Biochemist: A histidine sits between two leucines at the start of a loop in our target, a helix-turn-helix domain-containing protein from the Terrabacteria group. The binder facing it is an 81-residue minibinder.

The target sequence: MKNLNERLREVRKKLHLSQENVSKAIGINRTAIVEIENGRRKVSVDELAKFSELFRIPVDELMNGRANELPAQMFARSFGELDEADQREILNLIEFKKRMKEHTV

The starting binder: MPIYSIEATDWASDESRTYRGRIVRRIGNNARIRARDGDRRATFLAELYAGDPEARDRPAIFLAIDIASRELATLVVERIQ

In silico complex, binder last:
Amino acid sequence: MKNLNERLREVRKKLHLSQENVSKAIGINRTAIVEIENGRRKVSVDELAKFSELFRIPVDELMNGRANELPAQMFARSFGELDEADQREILNLIEFKKRMKEHTV
Amino acid sequence: MPIYSIEATDWASDESRTYRGRIVRRIGNNARIRARDGDRRATFLAELYAGDPEARDRPAIFLAIDIASRELATLVVERIQ
Repeated sequence: MKNLNERLREVRKKLHLSQENVSKAIGINRTAIVEIENGRRKVSVDELAKFSELFRIPVDELMNGRANELPAQMFARSFGELDEADQREILNLIEFKKRMKEHTV
Repeated sequence: MPIYSIEATDWASDESRTYRGRIVRRIGNNARIRARDGDRRATFLAELYAGDPEARDRPAIFLAIDIASRELATLVVERIQ
């Protein structure tokens, strides 16, 4: 079972956010984020609420160790599991629809 | 039209590049973001994940697909104009 500091670090990494990105997004000093993630400093209730809002994970789930898969991670995994032809078709369809809306001849 | 600083981190390589760009269309949480860094250009199909891109005191986070590379990216977006 991962503890809170390990879970916070894991979710941040899954979102491909740096500690500086999180610091700017929620207004917590970067050094404090480093120390929280390494387990050297306790996260306050106010700080935990900010992590919960940023990560879209309820506080009780962060604290109790029930890790939910993030929506973007679920999309990335599902899209990545398609073969290259299906991936190309989806992206080409998106681009085609955008061109028809933006470039009327 | 607002101008943003956009730090894009590619999910496959974990490499980052900072652009200047614009949100050229937004419907709810879905947005098209056009970005440039000198002669380099990128277009992202993006979903607002956290924050508010119109806030001037904090960045917003988007999760996106780079249309050209087809790679997923995290966009850290900060209004600068």

How does the binder meet that histidine, His16?

Structural biologist: All structures and binding effects here are computational predictions, with no experimental measurements behind them. The binder's Thr9 and Trp11 rest against His16, and its Asp14 forms a hydrogen bond to it. Other side chains, mostly from the binder's strands, cover the neighbouring leucines and nearby helices. We compare each mutant with the reference, the best design so far.

Biochemist: Suppose Glu7Asp/Pro59Thr/Ile61His were present. Would binding be poorer?

Structural biologist: Yes, it is predicted to be far poorer. In the reference, Glu7 on strand 1 hydrogen-bonds to the target's Asn21, the loop residue Pro59 lies against its Lys24 and Ala25, and Ile61 on strand 5 meets its Leu17. The mutant has no reliable pose. A shorter acid and more polar replacements for nonpolar side chains could each hurt, but their effects can't be separated.

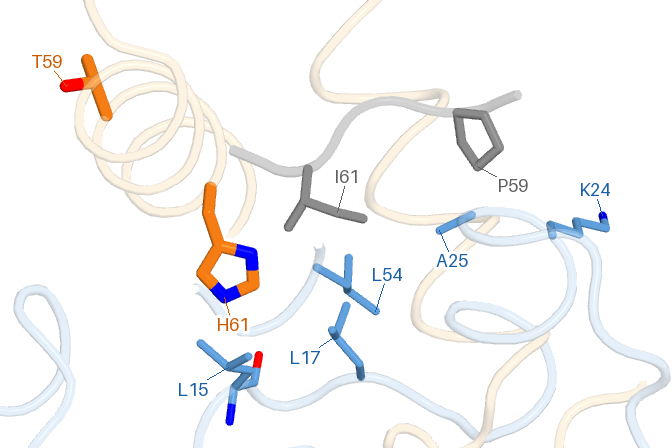
Pro59Thr and Ile61His overlaid on the reference pose near the target's Leu17, Lys24 and Ala25, with old side chains gray, new ones orange and target residues blue. These views use one predicted model apiece and draw its polar contacts as dashes; a bond that most other predictions lack is treated as absent in the text.

Biochemist: Does Arg58Asn lose or gain affinity?

Structural biologist: It loses predicted affinity. This loop position only grazes the target's Lys24 and Ala25 with either side chain, so the contacts don't explain the loss.

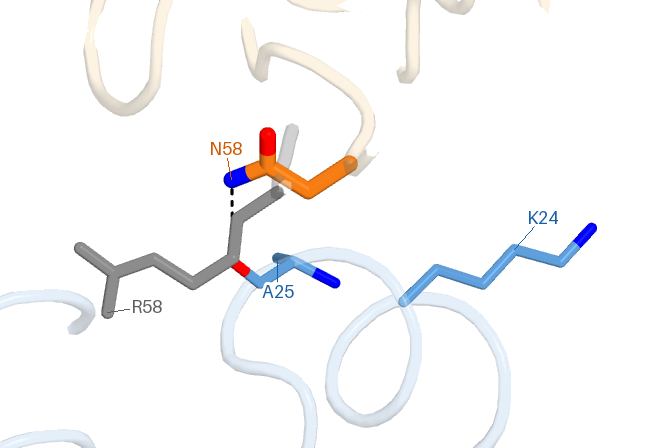
Arg58Asn beside the target's Lys24 and Ala25.

Biochemist: Any binding penalty from Leu63Asn?

Structural biologist: None is predicted, and no bonus either. Leu63 on strand 5 touches the target's Ala72, whereas asparagine finds no lasting partner. The binder shifts, and its Thr74 stops packing against the target's Leu17. Apparently leucine contributes little here. We keep the reference.

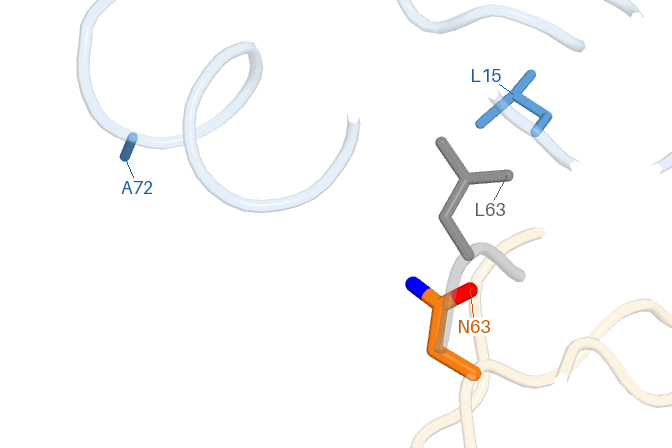
Leu63Asn with the target's Leu15 and Ala72.

Biochemist: Is Arg25Gln a poorer binder than the reference?

Structural biologist: No, it is modelled as about equivalent. Arg25 on strand 2 has no consistent contact with the target. Glutamine reaches the target's Lys98 in a shifted pose, but that brings no evident benefit, and arginine stays.

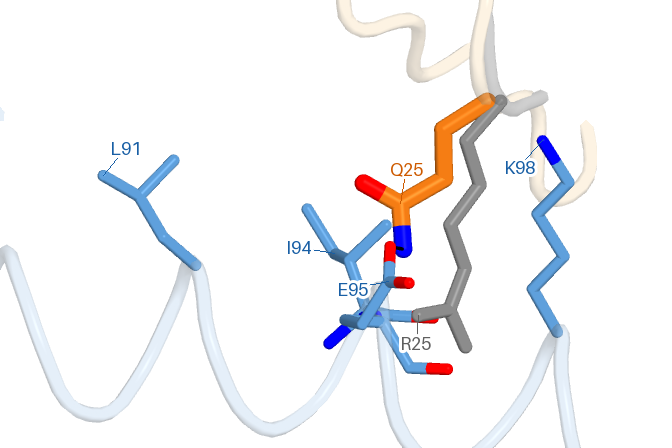
Arg25Gln near the target's Glu95 and Lys98, with the old binder overlaid on the new pose.

Biochemist: What does Arg32His/Leu63Ala/Thr74Gly do to complex formation?

Structural biologist: It is predicted to be strongly disfavoured, with no trustworthy pose. Arg32 on strand 3 has no regular partner in the reference, and Leu63 meets the target's Ala72. Thr74 on strand 6 hydrogen-bonds to the backbone of the target's Leu15 and packs against Leu17. Glycine removes that side chain and tends to destabilize strands, so it is a suspect, though this mutant doesn't isolate it.

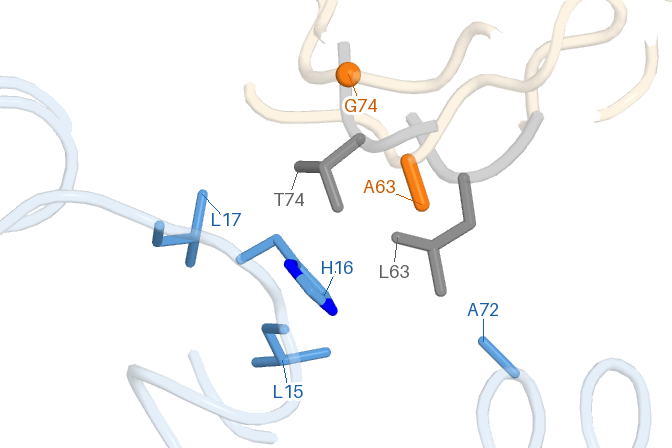
Thr74Gly and Leu63Ala overlaid on the reference pose by the target's Leu15, His16, Leu17 and Ala72.

Biochemist: With Tyr49Glu in place, would we have a poorer binder?

Structural biologist: Yes, a poorer one by prediction. Tyr49 on strand 4 lies against the target's Leu15 and Arg56, bonds to the Phe55 backbone, and uses its own backbone to hydrogen-bond to Arg56. Glutamate merely brushes Arg56, despite the opposite charge. The binder moves, bringing its Asn30 onto the target's Leu82 and its Ile61 onto Leu54, but these contacts seem not to make up for the ring.

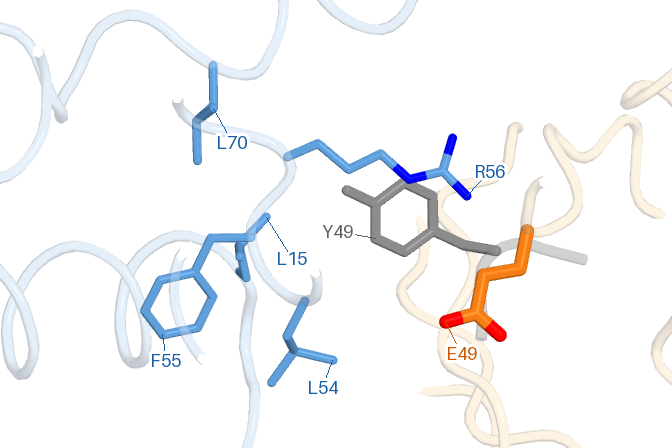
Tyr49Glu among the target's Leu15, Leu54, Phe55 and Arg56.

Biochemist: Does affinity rise or fall with Ile65Tyr?

Structural biologist: It falls in the prediction. Ile65 on strand 5 sits against the target's Phe75, and with tyrosine no dependable pose emerges. A long aromatic side chain may fit badly where a compact, branched one sits.

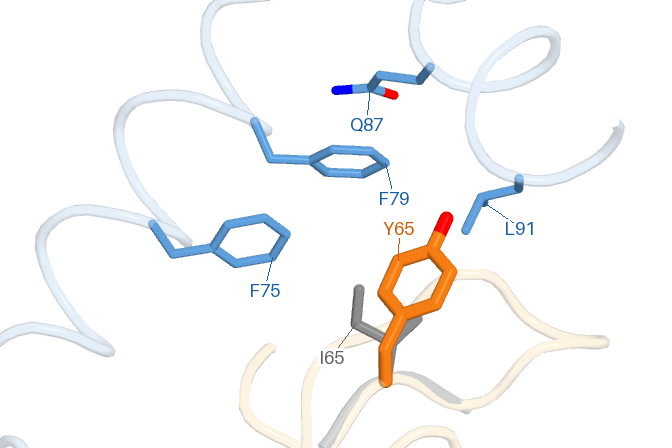
Ile65Tyr overlaid on the reference pose near the target's Phe75 and Phe79.

Biochemist: Is there a binding penalty for Thr74Glu?

Structural biologist: Yes, a large computed penalty, and the pose becomes uncertain. Threonine offers a hydroxyl for the target's Leu15 backbone and a methyl group suited to Leu17. Glutamate is longer, charged and normally unable to donate a side-chain hydrogen bond. A need for threonine's short polar side chain would also fit the glycine-containing mutant.

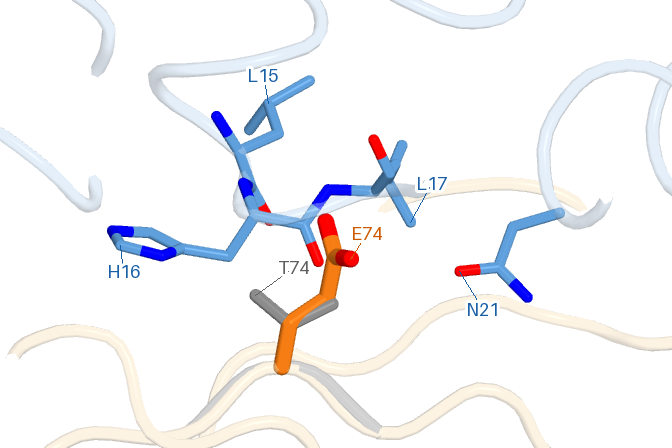
Thr74Glu overlaid on the reference pose beside the target's Leu15, His16, Leu17 and Asn21.

Biochemist: Does Ala50Asn bind more poorly than the reference?

Structural biologist: No, it is predicted to bind better. Ala50 on strand 4 hardly reaches the target's Leu54. Asparagine packs against that leucine and hydrogen-bonds to the backbone of Glu53. Its amide probably suits the carbonyls exposed near the end of this target helix. This mutant becomes the reference.

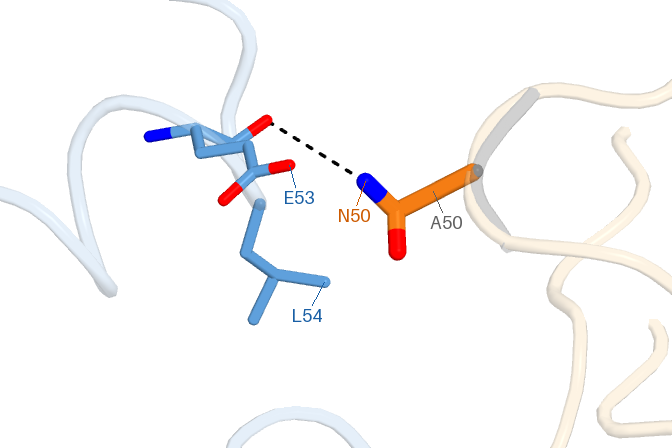
Ala50Asn with the target's Glu53 and Leu54, the old binder overlaid on the new pose.

Biochemist: What is the outcome of Tyr49Ala for complex formation?

Structural biologist: It is predicted to be disfavoured. Alanine keeps the bond from its own backbone to the target's Arg56, but loses tyrosine's packing against Leu15, Phe55 and Arg56, along with the bond to the Phe55 backbone. As with glutamate, the main chain seems unable to hold this patch without a suitable side chain.

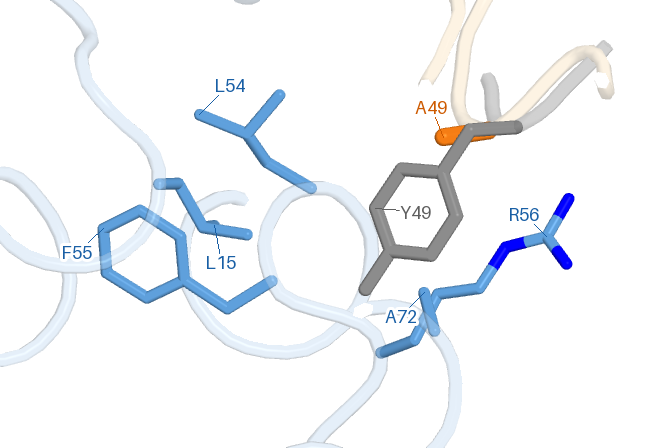
Tyr49Ala among the target's Leu15, Phe55 and Arg56.

Biochemist: Suppose we had Glu7His. Would binding weaken?

Structural biologist: Yes, it is expected to weaken. The binder's glutamate hydrogen-bonds to the target's Asn21, while histidine makes only glancing contact. The ring probably lacks the reach or geometry to meet that amide.

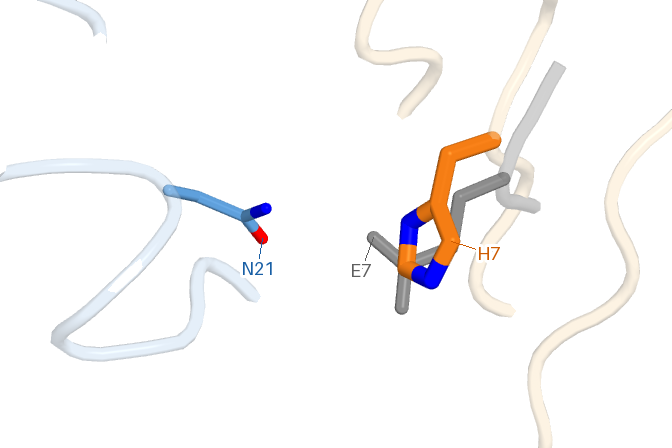
Glu7His opposite the target's Asn21.

Biochemist: On the reference carrying Asn50, does Arg58Asn lose or gain affinity?

Structural biologist: It loses predicted affinity here too. Arginine skims the target's Lys24, Ala25 and Ile26, and asparagine only Lys24. The pose shifts, with the binder's Asn30 meeting the target's Leu82, Glu47 meeting Ser78, and Tyr49 meeting Met74. Added contacts evidently don't guarantee a better design, and the cause of the loss remains unclear.

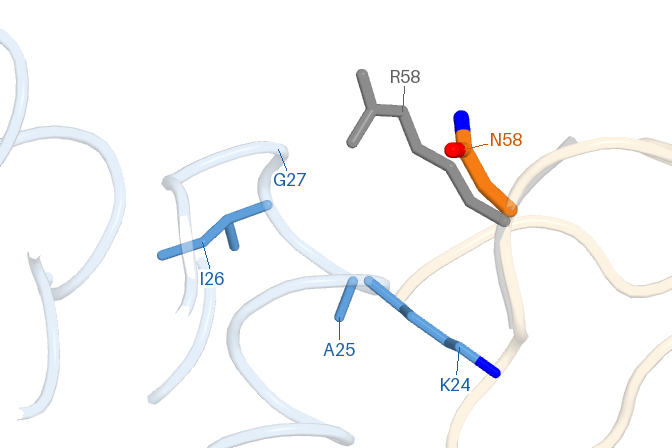
Arg58Asn near the target's Lys24, Ala25 and Ile26.

Biochemist: Does Glu47Asp/Leu63Asn/Arg70Lys carry a binding penalty?

Structural biologist: Yes, a penalty is predicted. Glu47 on strand 4 grazes the target's Phe75, and the shorter aspartate loses that touch. In this comparison neither position 63 nor position 70, on strand 6, has a stable contact before or after. The binder shifts and its Thr74 leaves the target's Leu17, but that also happens with Leu63Asn alone at no evident cost. No single mutation can be blamed.

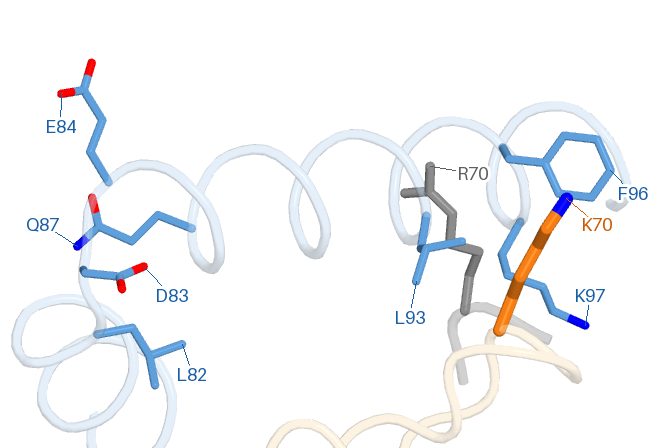
Arg70Lys with the target's Leu82, Asp83, Glu84 and Gln87.

Biochemist: Is the Ile65Leu mutant a poorer binder?

Structural biologist: Yes, far poorer in the model. In the current reference Ile65 rests against the target's Phe79. Leucine holds no contact, and the pose changes. The two are isomers, so shape probably matters more than greasiness. Isoleucine branches close to the backbone, which suits a strand, and neither leucine nor tyrosine does that.

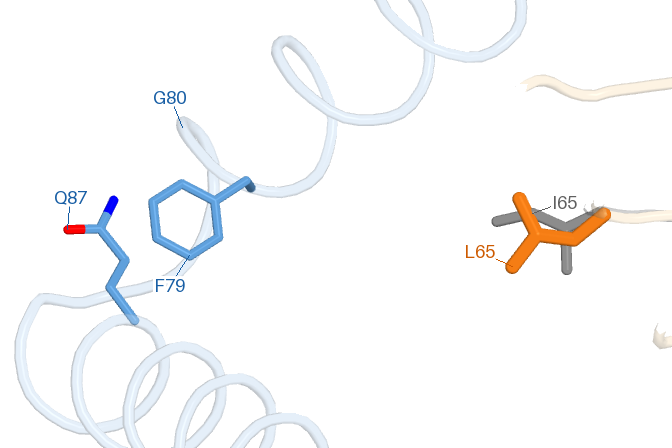
Ile65Leu near the target's Phe79, Gly80 and Gln87.

Biochemist: How does Tyr49Phe affect complex formation?

Structural biologist: It is predicted to be favoured. Phenylalanine keeps the packing against the target's Leu15, Phe55 and Arg56 and adds Met74 as the binder shifts, although the hydrogen bonds to Phe55 and Arg56 disappear. Taken with glutamate and alanine, this suggests that the ring is what counts and the hydroxyl is dispensable on this largely nonpolar patch. Phe49 joins Asn50 in the reference.

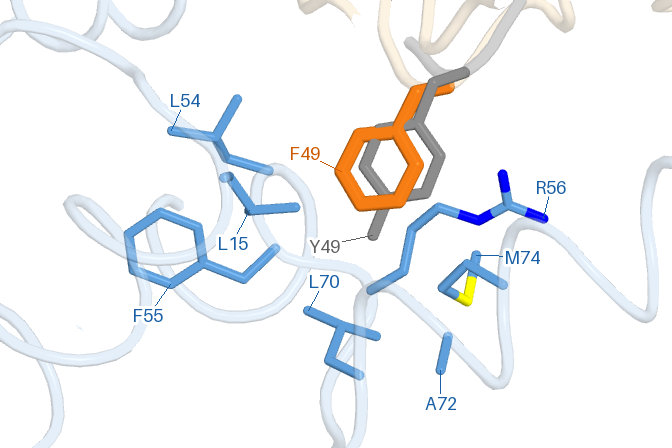
Tyr49Phe among the target's Leu15, Phe55, Arg56 and Met74.

Biochemist: If Asn30His/Leu63Phe/Glu71Arg were present, would binding be poorer?

Structural biologist: No, it is predicted to be better, and all three are carried forward. Leu63 only brushes the target's Leu15 and Phe75, while phenylalanine packs against both, plus Pro71 and Ala72. Position 30 on strand 3 loses its contact with the target's Leu82, and position 71 on strand 6 has no persistent partner either way.

As the pose adjusts, the binder's Glu47 settles against the target's Phe75, Phe49 regains its backbone bond to Arg56, and Asn50 bonds to the Leu54 backbone. The binder's Thr9 and Thr74 lose their packing against His16 and Leu17, respectively. Filling a nonpolar hollow with Phe63 is a plausible explanation, but no mutant tests that alone.

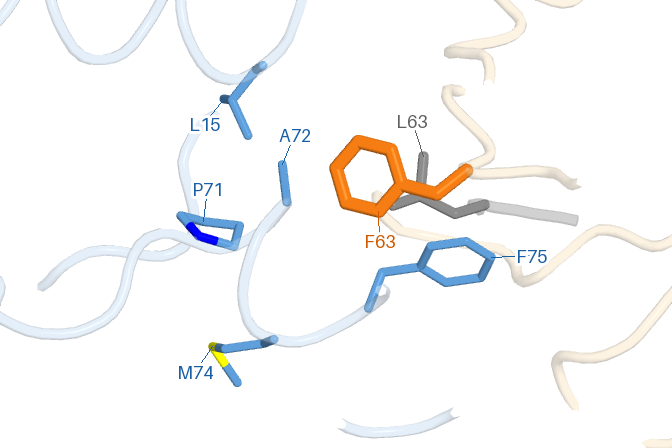
Leu63Phe with the target's Leu15, Pro71, Ala72 and Phe75.

Biochemist: Which design is best overall?

Structural biologist: That one, carrying Asn30His/Tyr49Phe/Ala50Asn/Leu63Phe/Glu71Arg. It is predicted to bind far better than the starting design, and its interface is modelled with confidence.

Its sequence: MPIYSIEATDWASDESRTYRGRIVRRIGNHARIRARDGDRRATFLAELFNGDPEARDRPAIFFAIDIASRRLATLVVERIQ

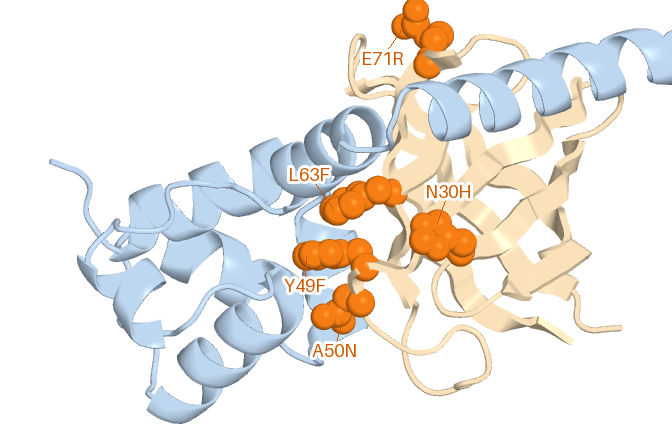
The final complex, with the target pale blue, the binder pale orange and the side chains that differ from the start as orange spheres.

Biochemist: What does this target want from a binder, then?

Structural biologist: The predictions favour aromatic side chains over the nonpolar patch around the target's Leu15, Phe55, Pro71, Ala72 and Phe75. That means phenylalanine at binder position 49 and, less certainly, at 63. Around them they favour well-placed hydrogen bonds, from the binder's Asn50 to the Glu53 and Leu54 backbone, Thr74 to the Leu15 backbone, and Glu7 to Asn21.

The binder's Trp11 and Asp14 hold the target's His16, Ile61 covers Leu17, and Pro59 lies against Lys24 and Ala25, though none is tested alone. In the final model the binder's Arg58 forms a salt bridge with the target's Glu53, which may help explain the preference for arginine, and its Glu78 pairs with Lys24. Isoleucine is favoured at 65 even though it shows no steady contact in that model.

The predictions argue against a small or acidic residue at binder position 49, glutamate at 74, histidine at 7, asparagine at 58, and leucine or tyrosine at 65.